Fitting a minibinder to an HxlR-type helix-turn-helix protein

A surface that mixes greasy side chains with charged and polar ones poses a double problem. A binder has to cover the hydrophobic groups without crowding them, while compensating any polar group it cuts off from water. A mostly helical site of this kind, on an HTH hxlR-type domain-containing protein from Pseudomonadota, was the target for a 79-residue minibinder. Every structure and binding outcome here comes from computation rather than experiment.

Target sequence: MRDVLDRIGDQWSMLVLSSLWEGTKRFNELGRQIGDISKQMLSRTLRRLEQDGFVRRTVYAEVPPRVEYELTDLGRSFMEPMRALVVWADENHAAIRAARNHYQD

Starting binder sequence: SSSFFLDFTRAFIREARFAAERMAREGADRARIEELEKAVRDLIKAEERYAALHPDADPDEIRSQIDALREILEILASQ

Backbone model:
């Protein structure tokens, strides 16, 4: 799974979107669910997805402030193409590796 | 700077075209073909929404990507 996402590019964006598909989450919940993303990278990834219009960031005026992230309508409509891409990329990669293994240099 | 959406769509087109051409050569069951068709149609709709939200995005790149996605649909429809 993770190696397929790395080949597609922007692995962290796809993992964040997949985590938010499950529901609204706070920053640390996202970090724990993804596991191996740094806080700095998670922050950059969330900012990029917010700028693209895929993620909505909401700040609740509490003490301390509560910040939550959720998918926008555009983000939700993206999930099926994203799942399909991962599946096809994995299957295409397996076919390419099988063909490559038949050659010798 | 590069957009996640445009980079993803470029990768999607590459992978989906490879899969569609394989299906055309080797055959595939109807359910697999319909899954790819749905994903391609959903991405075309997402790209139209993206364009509406990002008027500064390069319209030629968006047009080119939608055209490529439609070509993939034509490959799949011939199955």

The binder began with its first two helices against the target. Each mutant was made from the best design so far and compared with it, and only predicted improvements were carried forward.

The A11S+E15R mutant's predicted grip was looser than the starting design's. On binder helix 1, Ala11 had only grazed the target, while Glu15 lay against target Leu85 and Ala89 and hydrogen-bonded to Asn92. The mutant could not be placed reliably on the target. Reversing the charge may have disrupted those bonds, but the two mutations could not be judged separately.

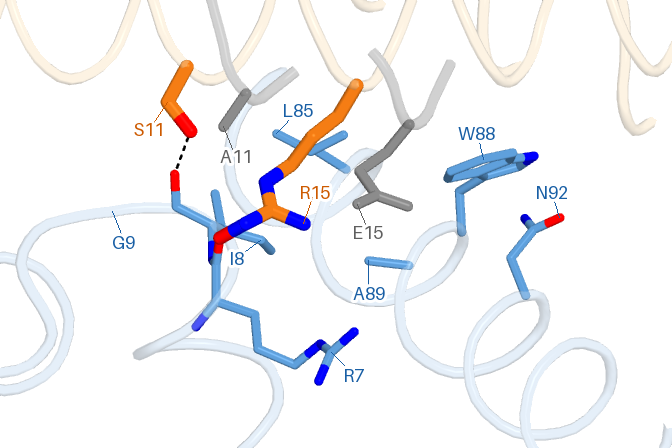
A11S+E15R near target Ile8, Leu85 and Asn92, with old side chains gray, new ones orange and target residues blue. These views use one predicted model apiece and draw its polar contacts as dashes; the text follows the consensus of the predictions, so the two can differ.

Checked in silico, R32W looked like a downgrade. Arg32, on binder helix 2, had rested against target Trp88 and formed a salt bridge with Glu91. Tryptophan offers a broad ring for packing but no positive charge. That may explain the loss, though the model gave no dependable complex to inspect.

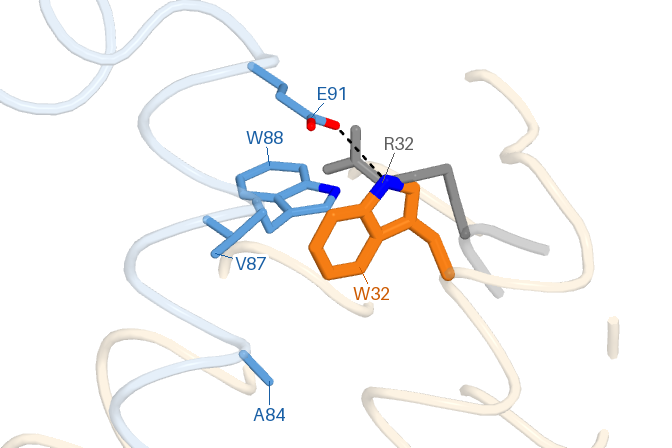
R32W beside target Trp88 and Glu91.

A19S+D42N in the binder was predicted to leave binding about as it was. Ser19 on helix 1 hydrogen-bonded to target Asn92, which alanine had only brushed, and Asn42 on helix 2 kept the aspartate's contact with target Pro81. Binder Glu35 also gained a salt bridge to target Arg83. New polar contacts may do little more than repay the cost of displacing water.

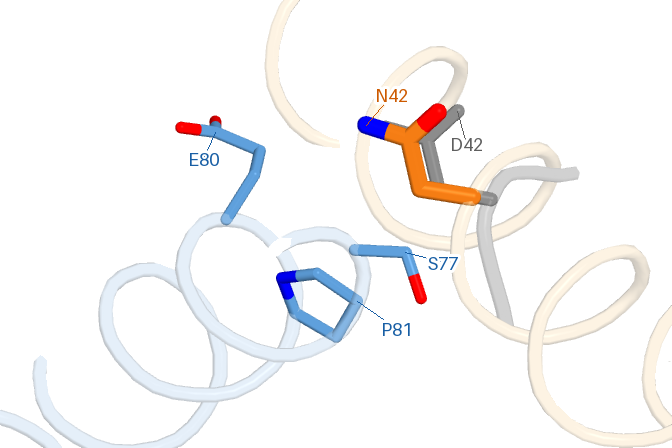
D42N near target Ser77, Glu80 and Pro81.

The E15A mutant's modelled hold was looser than before. Alanine lacks both the reach and the carboxylate that binder Glu15 had brought to target Leu85, Ala89 and Asn92. No reliable binding arrangement emerged, but this single mutation suggested that the glutamate mattered in its own right.

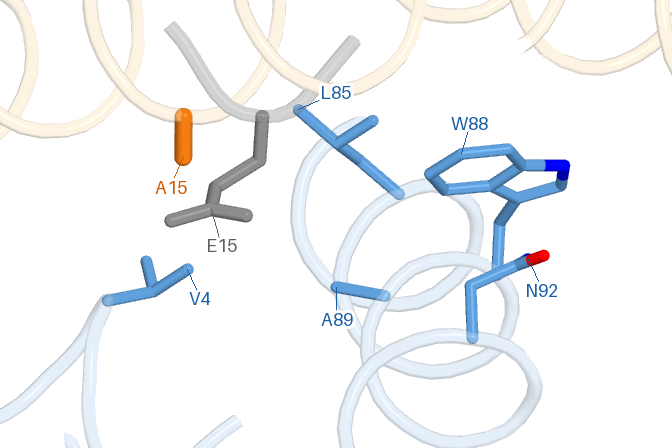
E15A near target Leu85, Ala89 and Asn92.

In the computed comparison, F18L looked like a wash. Phe18 on binder helix 1 had covered target Asn92 and Ile96, whereas leucine scarcely reached Asn92. The ring's contacts apparently contributed little.

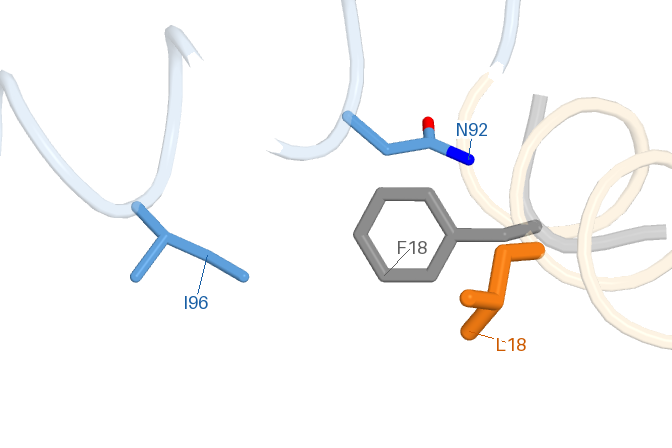
F18L beside target Asn92 and Ile96.

R22Q left predicted binding essentially unchanged. Arg22 on binder helix 1 had leaned on target Ala95, and the shorter glutamine only skimmed Ala95 and Asn92. Elsewhere, binder Tyr50 gained contact with target Asp52. This arginine had no salt bridge to the target to lose, which may be why its charge was dispensable.

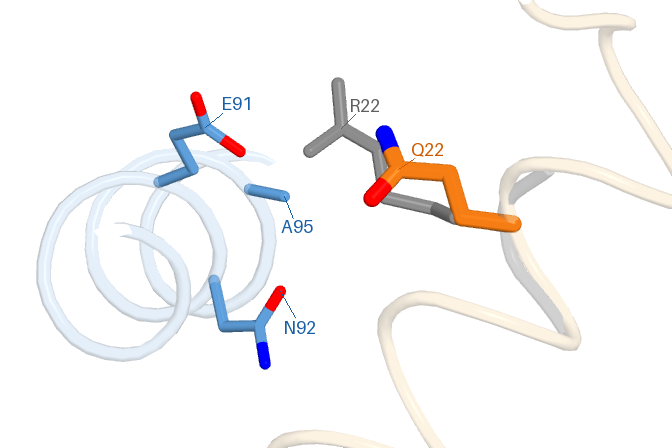
R22Q near target Asn92 and Ala95.

The R32L mutant was predicted to grip more loosely. Leucine is hydrophobic enough to suit target Trp88, but cannot replace binder Arg32's pairing with target Glu91. Its own contacts remained uncertain, because the model did not settle on a convincing placement.

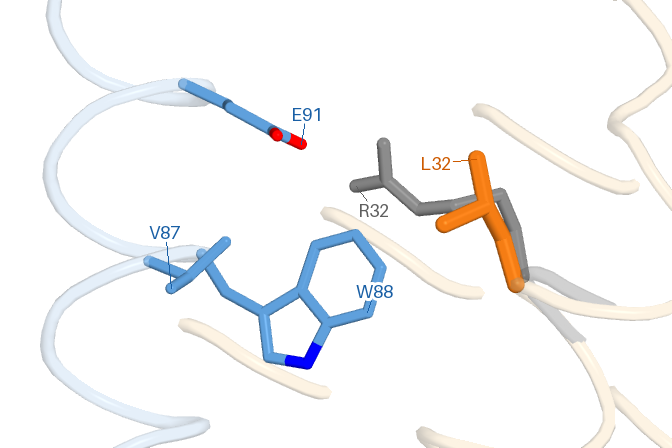
R32L laid onto the earlier design's pose, beside target Trp88 and Glu91.

Evaluated computationally, R32F+I62V looked like a step down. Ile62 on binder helix 3 had made no consistent target contact, and the mutant yielded no trustworthy complex. The earlier substitutions of binder Arg32 made its lost charge the likelier cause, although an effect of Val62 on the binder's fold could not be excluded.

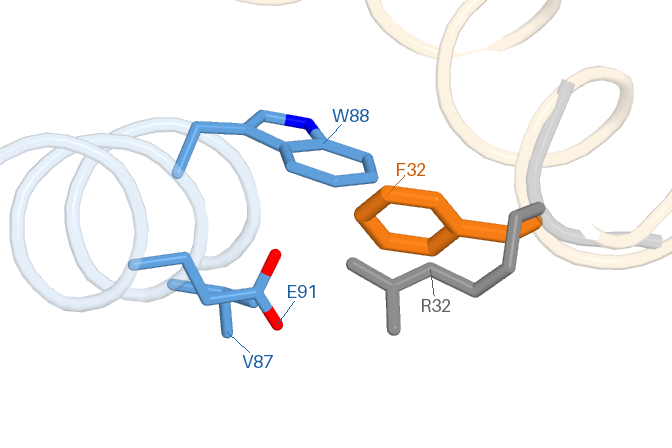
R32F laid onto the earlier design's pose, near target Val87, Trp88 and Glu91.

F12L was predicted to strengthen binding greatly. Phe12 on binder helix 1 had touched target Pro81 and Leu85, while leucine settled against Met82 and Leu85. Its neighbors shifted too: binder Phe8 traded target Pro81 and Leu85 for Ile8 and Val86, and binder Ala39 gained contact with target Leu85 as binder Glu15 lost it. A smaller, branched hydrophobic side chain probably let the helices seat more comfortably than a rigid ring did. This became the best design so far.

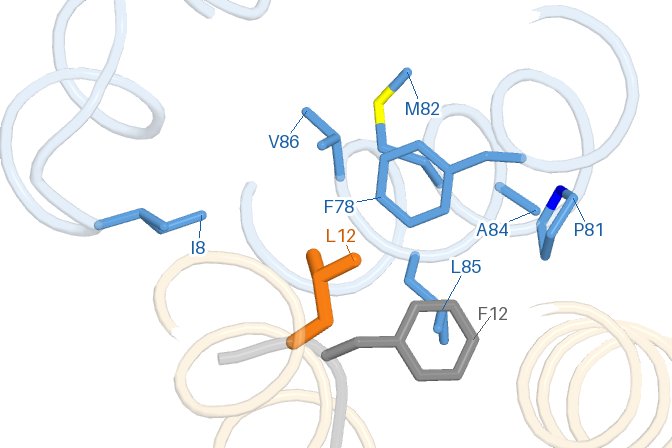
F12L among target Pro81, Met82 and Leu85.

The H54R mutant's predicted grip was no tighter or looser than that of the F12L design. His54, in a binder loop, had touched target Asp52 and hydrogen-bonded to its backbone. Arginine kept both interactions and added a salt bridge to Asp52 and a bond to the backbone of target Gln51. The cost of immobilizing a long, well-hydrated side chain may have cancelled the gain.

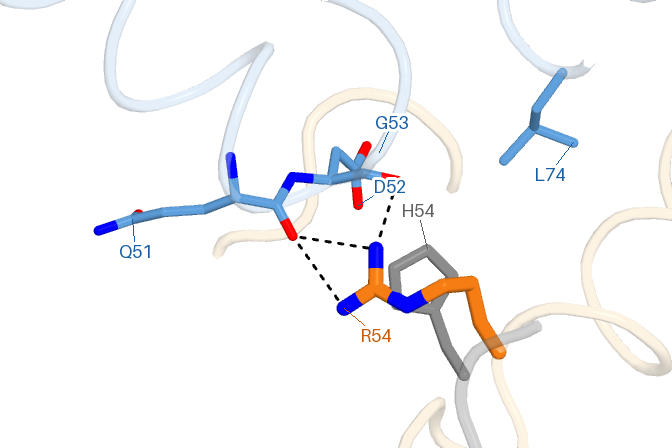
H54R beside target Gln51 and Asp52.

Checked in silico, H54N also looked like an even trade. Asparagine lost the histidine's hydrogen bond and made only glancing contact with target Gln51, Asp52 and Leu74. Since neither adding nor removing bonds made a clear difference, this loop position seemed to bear little load, and histidine stayed.

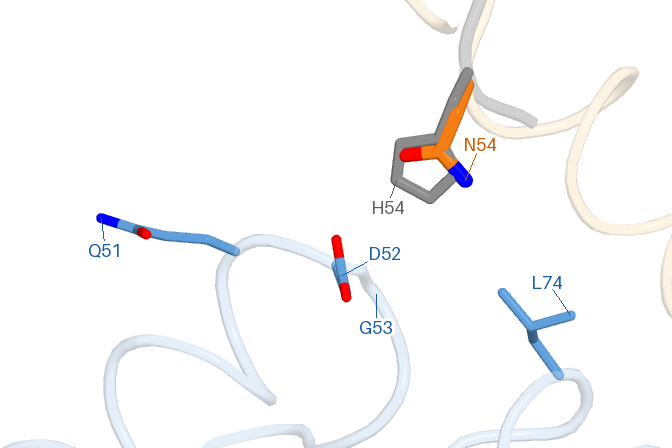
H54N near target Gln51, Asp52 and Leu74.

L36M+Y50V, both on binder helix 2, weakened predicted binding. Met36 kept the leucine's contact with target Trp88 and added Ala84. Tyr50 had hydrogen-bonded to target Asp52 and lain against Asp52 and Phe54, whereas valine reached only Leu74. Binder Glu15 also left target Ala89 and Asn92 for a salt bridge with Arg7. Either set of lost hydrogen bonds could have mattered, and neither mutation was tested alone.

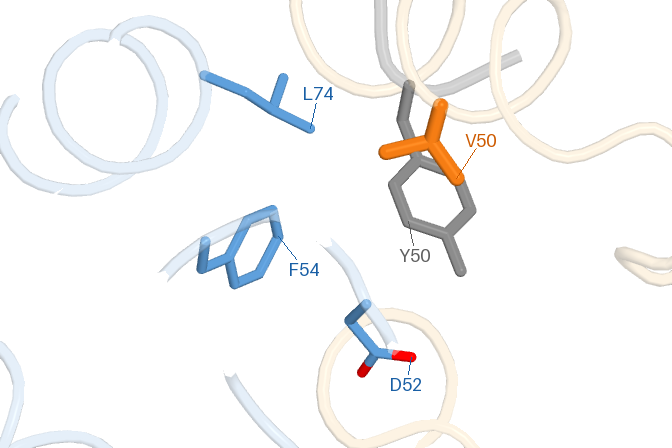
Y50V near target Asp52, Phe54 and Leu74.

The F8T+R49E mutant's computed grip was tighter than before. Phe8 on binder helix 1 had spanned target Ile8, Met14, Phe78, Met82 and Val86. Threonine retained only Phe78, while binder Leu12 now reached target Ile8. On helix 2, Arg49 had lain against target Asp73 and Leu74, whereas glutamate hydrogen-bonded to Ser77. Binder Tyr50 lost its hydrogen bond to target Asp52. Less crowding on helix 1 or a better polar match on helix 2 might explain the gain, but the credit belonged to the pair. Both joined F12L in the best design so far.

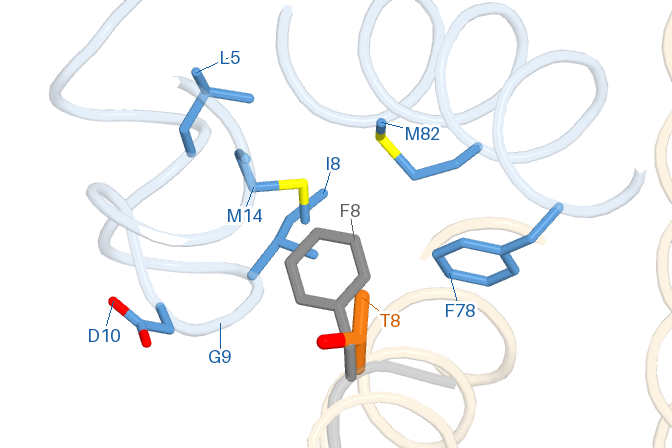
F8T among target Ile8, Met14, Phe78 and Met82.

Modelled on this background, R32Y looked like a downgrade. Tyrosine still met target Trp88, but the salt bridge to Glu91 was gone. Binder Glu15 also lost its hydrogen bonds to target Asn92, which bonded to binder Arg22 instead. Packing against the tryptophan was apparently not enough without the charge pair.

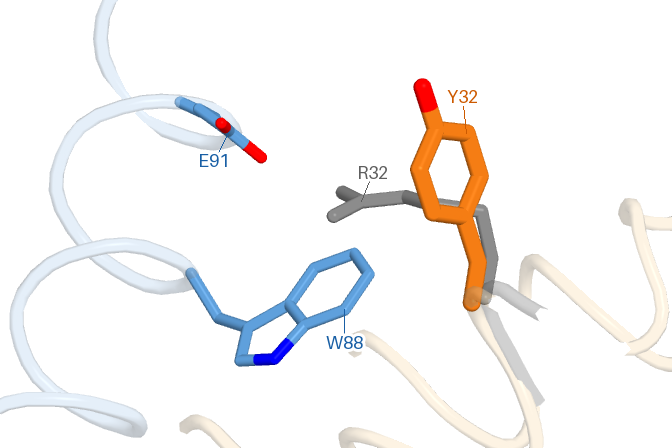
R32Y beside target Trp88 and Glu91.

F4N left predicted binding about the same. Phe4 on binder helix 1 had nestled among target residues including Met14, Leu17, Leu49, Phe54 and Phe78, with a backbone hydrogen bond to Asp52. Asparagine merely brushed target Asp10 and Arg48, and binder Ala46 picked up contact with target Phe78 as binder Thr8 lost it. The contacts did not explain why losing so much packing cost so little. Phenylalanine was retained.

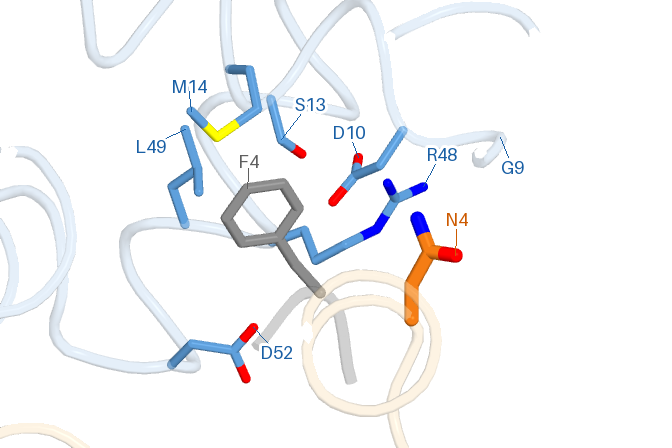
F4N near target Asp10, Met14, Arg48 and Leu49.

The A11I mutant was expected to hold the target about as firmly as before. Alanine at this helix 1 position already touched target Ile8. Isoleucine did the same while binder Leu12 lost that contact, so the extra bulk seemed only to redistribute the packing.

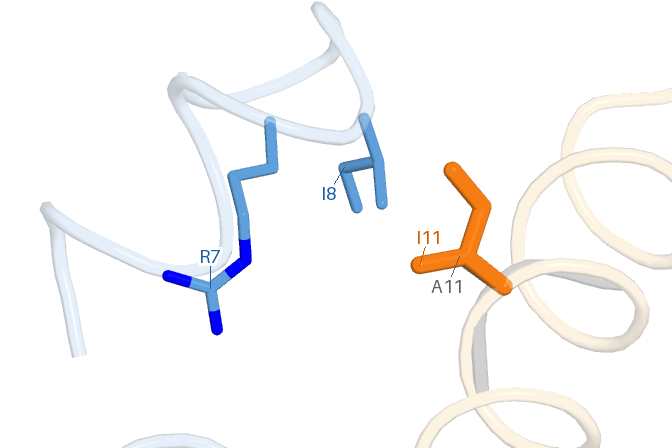
A11I beside target Arg7 and Ile8.

Checked in silico, A46V looked like an upgrade. Ala46 on binder helix 2 had hardly reached target Leu74, Ser77 and Phe78, whereas valine packed against Ser77 and Phe78. Binder Tyr50 also regained its packing and hydrogen bond with target Asp52. Valine's two extra methyl groups probably filled a small gap beside the target's aromatic ring, and the mutation was carried forward.

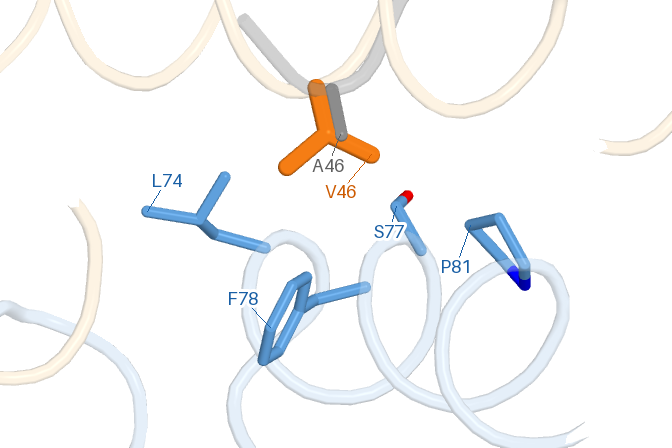
A46V among target Leu74, Ser77 and Phe78.

R32I+Y50L in the binder weakened modelled binding. Ile32 stayed against target Trp88 without the salt bridge to Glu91, and Leu50 gave up the tyrosine's hydrogen bond to target Asp52 and its contact with Phe54. Binder Phe4 and Phe5 also lost backbone hydrogen bonds to target Asp52, and binder Thr8 came away from target Phe78. Both mutations removed a polar group that had a partner, so either could have contributed.

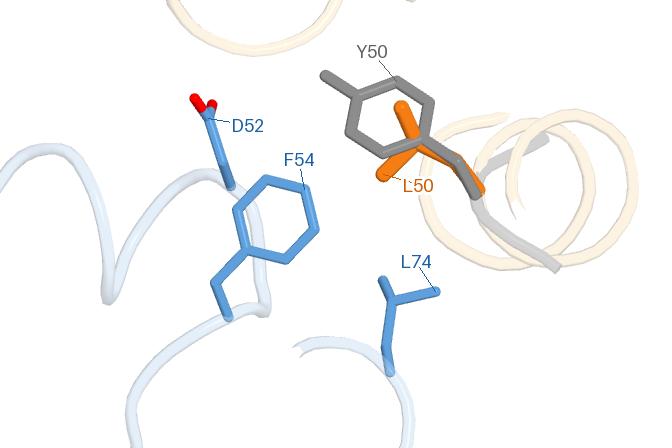
Y50L near target Asp52, Phe54 and Leu74.

The best design overall carried F8T+F12L+A46V+R49E. It had a confidently modelled interface and was predicted to bind far better than the start.

Final binder sequence: SSSFFLDTTRALIREARFAAERMAREGADRARIEELEKAVRDLIKVEEEYAALHPDADPDEIRSQIDALREILEILASQ

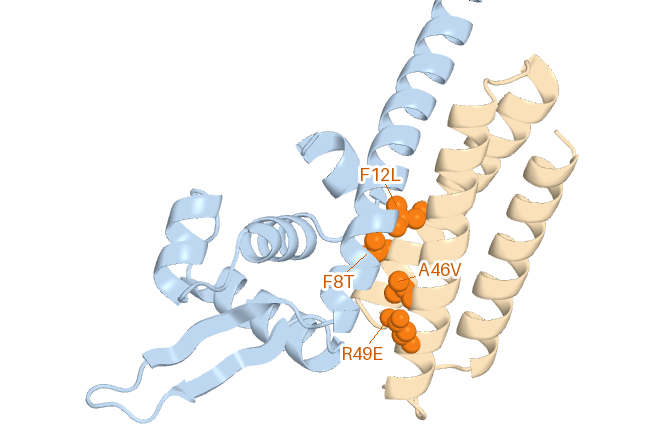
The final complex, with the target pale blue, the binder pale orange and the side chains of F8T+F12L+A46V+R49E as orange spheres.

The predictions favor medium-sized hydrophobic side chains against the target's central patch of Phe78, Met82 and Leu85. On the binder, that means leucine rather than phenylalanine at position 12 and valine rather than alanine at 46, so fit appears to count for more than bulk. Binder Thr8 and Glu49, facing target Phe78 and Ser77, are favored as a pair.

Around that patch, the predictions favor binder side chains that combine packing with a polar interaction: Arg32 for target Trp88 and Glu91, Glu15 for target Ala89 and Asn92, and probably Tyr50 for target Asp52 and Phe54, although the tyrosine was never changed alone. They argue against uncharged aromatic or aliphatic residues at binder position 32, and against removing the glutamate at 15. The substitutions tried at binder positions 4, 18, 19, 22, 42 and 54, and isoleucine at 11, made little predicted difference, so extra contacts there are no reason in themselves to expect tighter binding.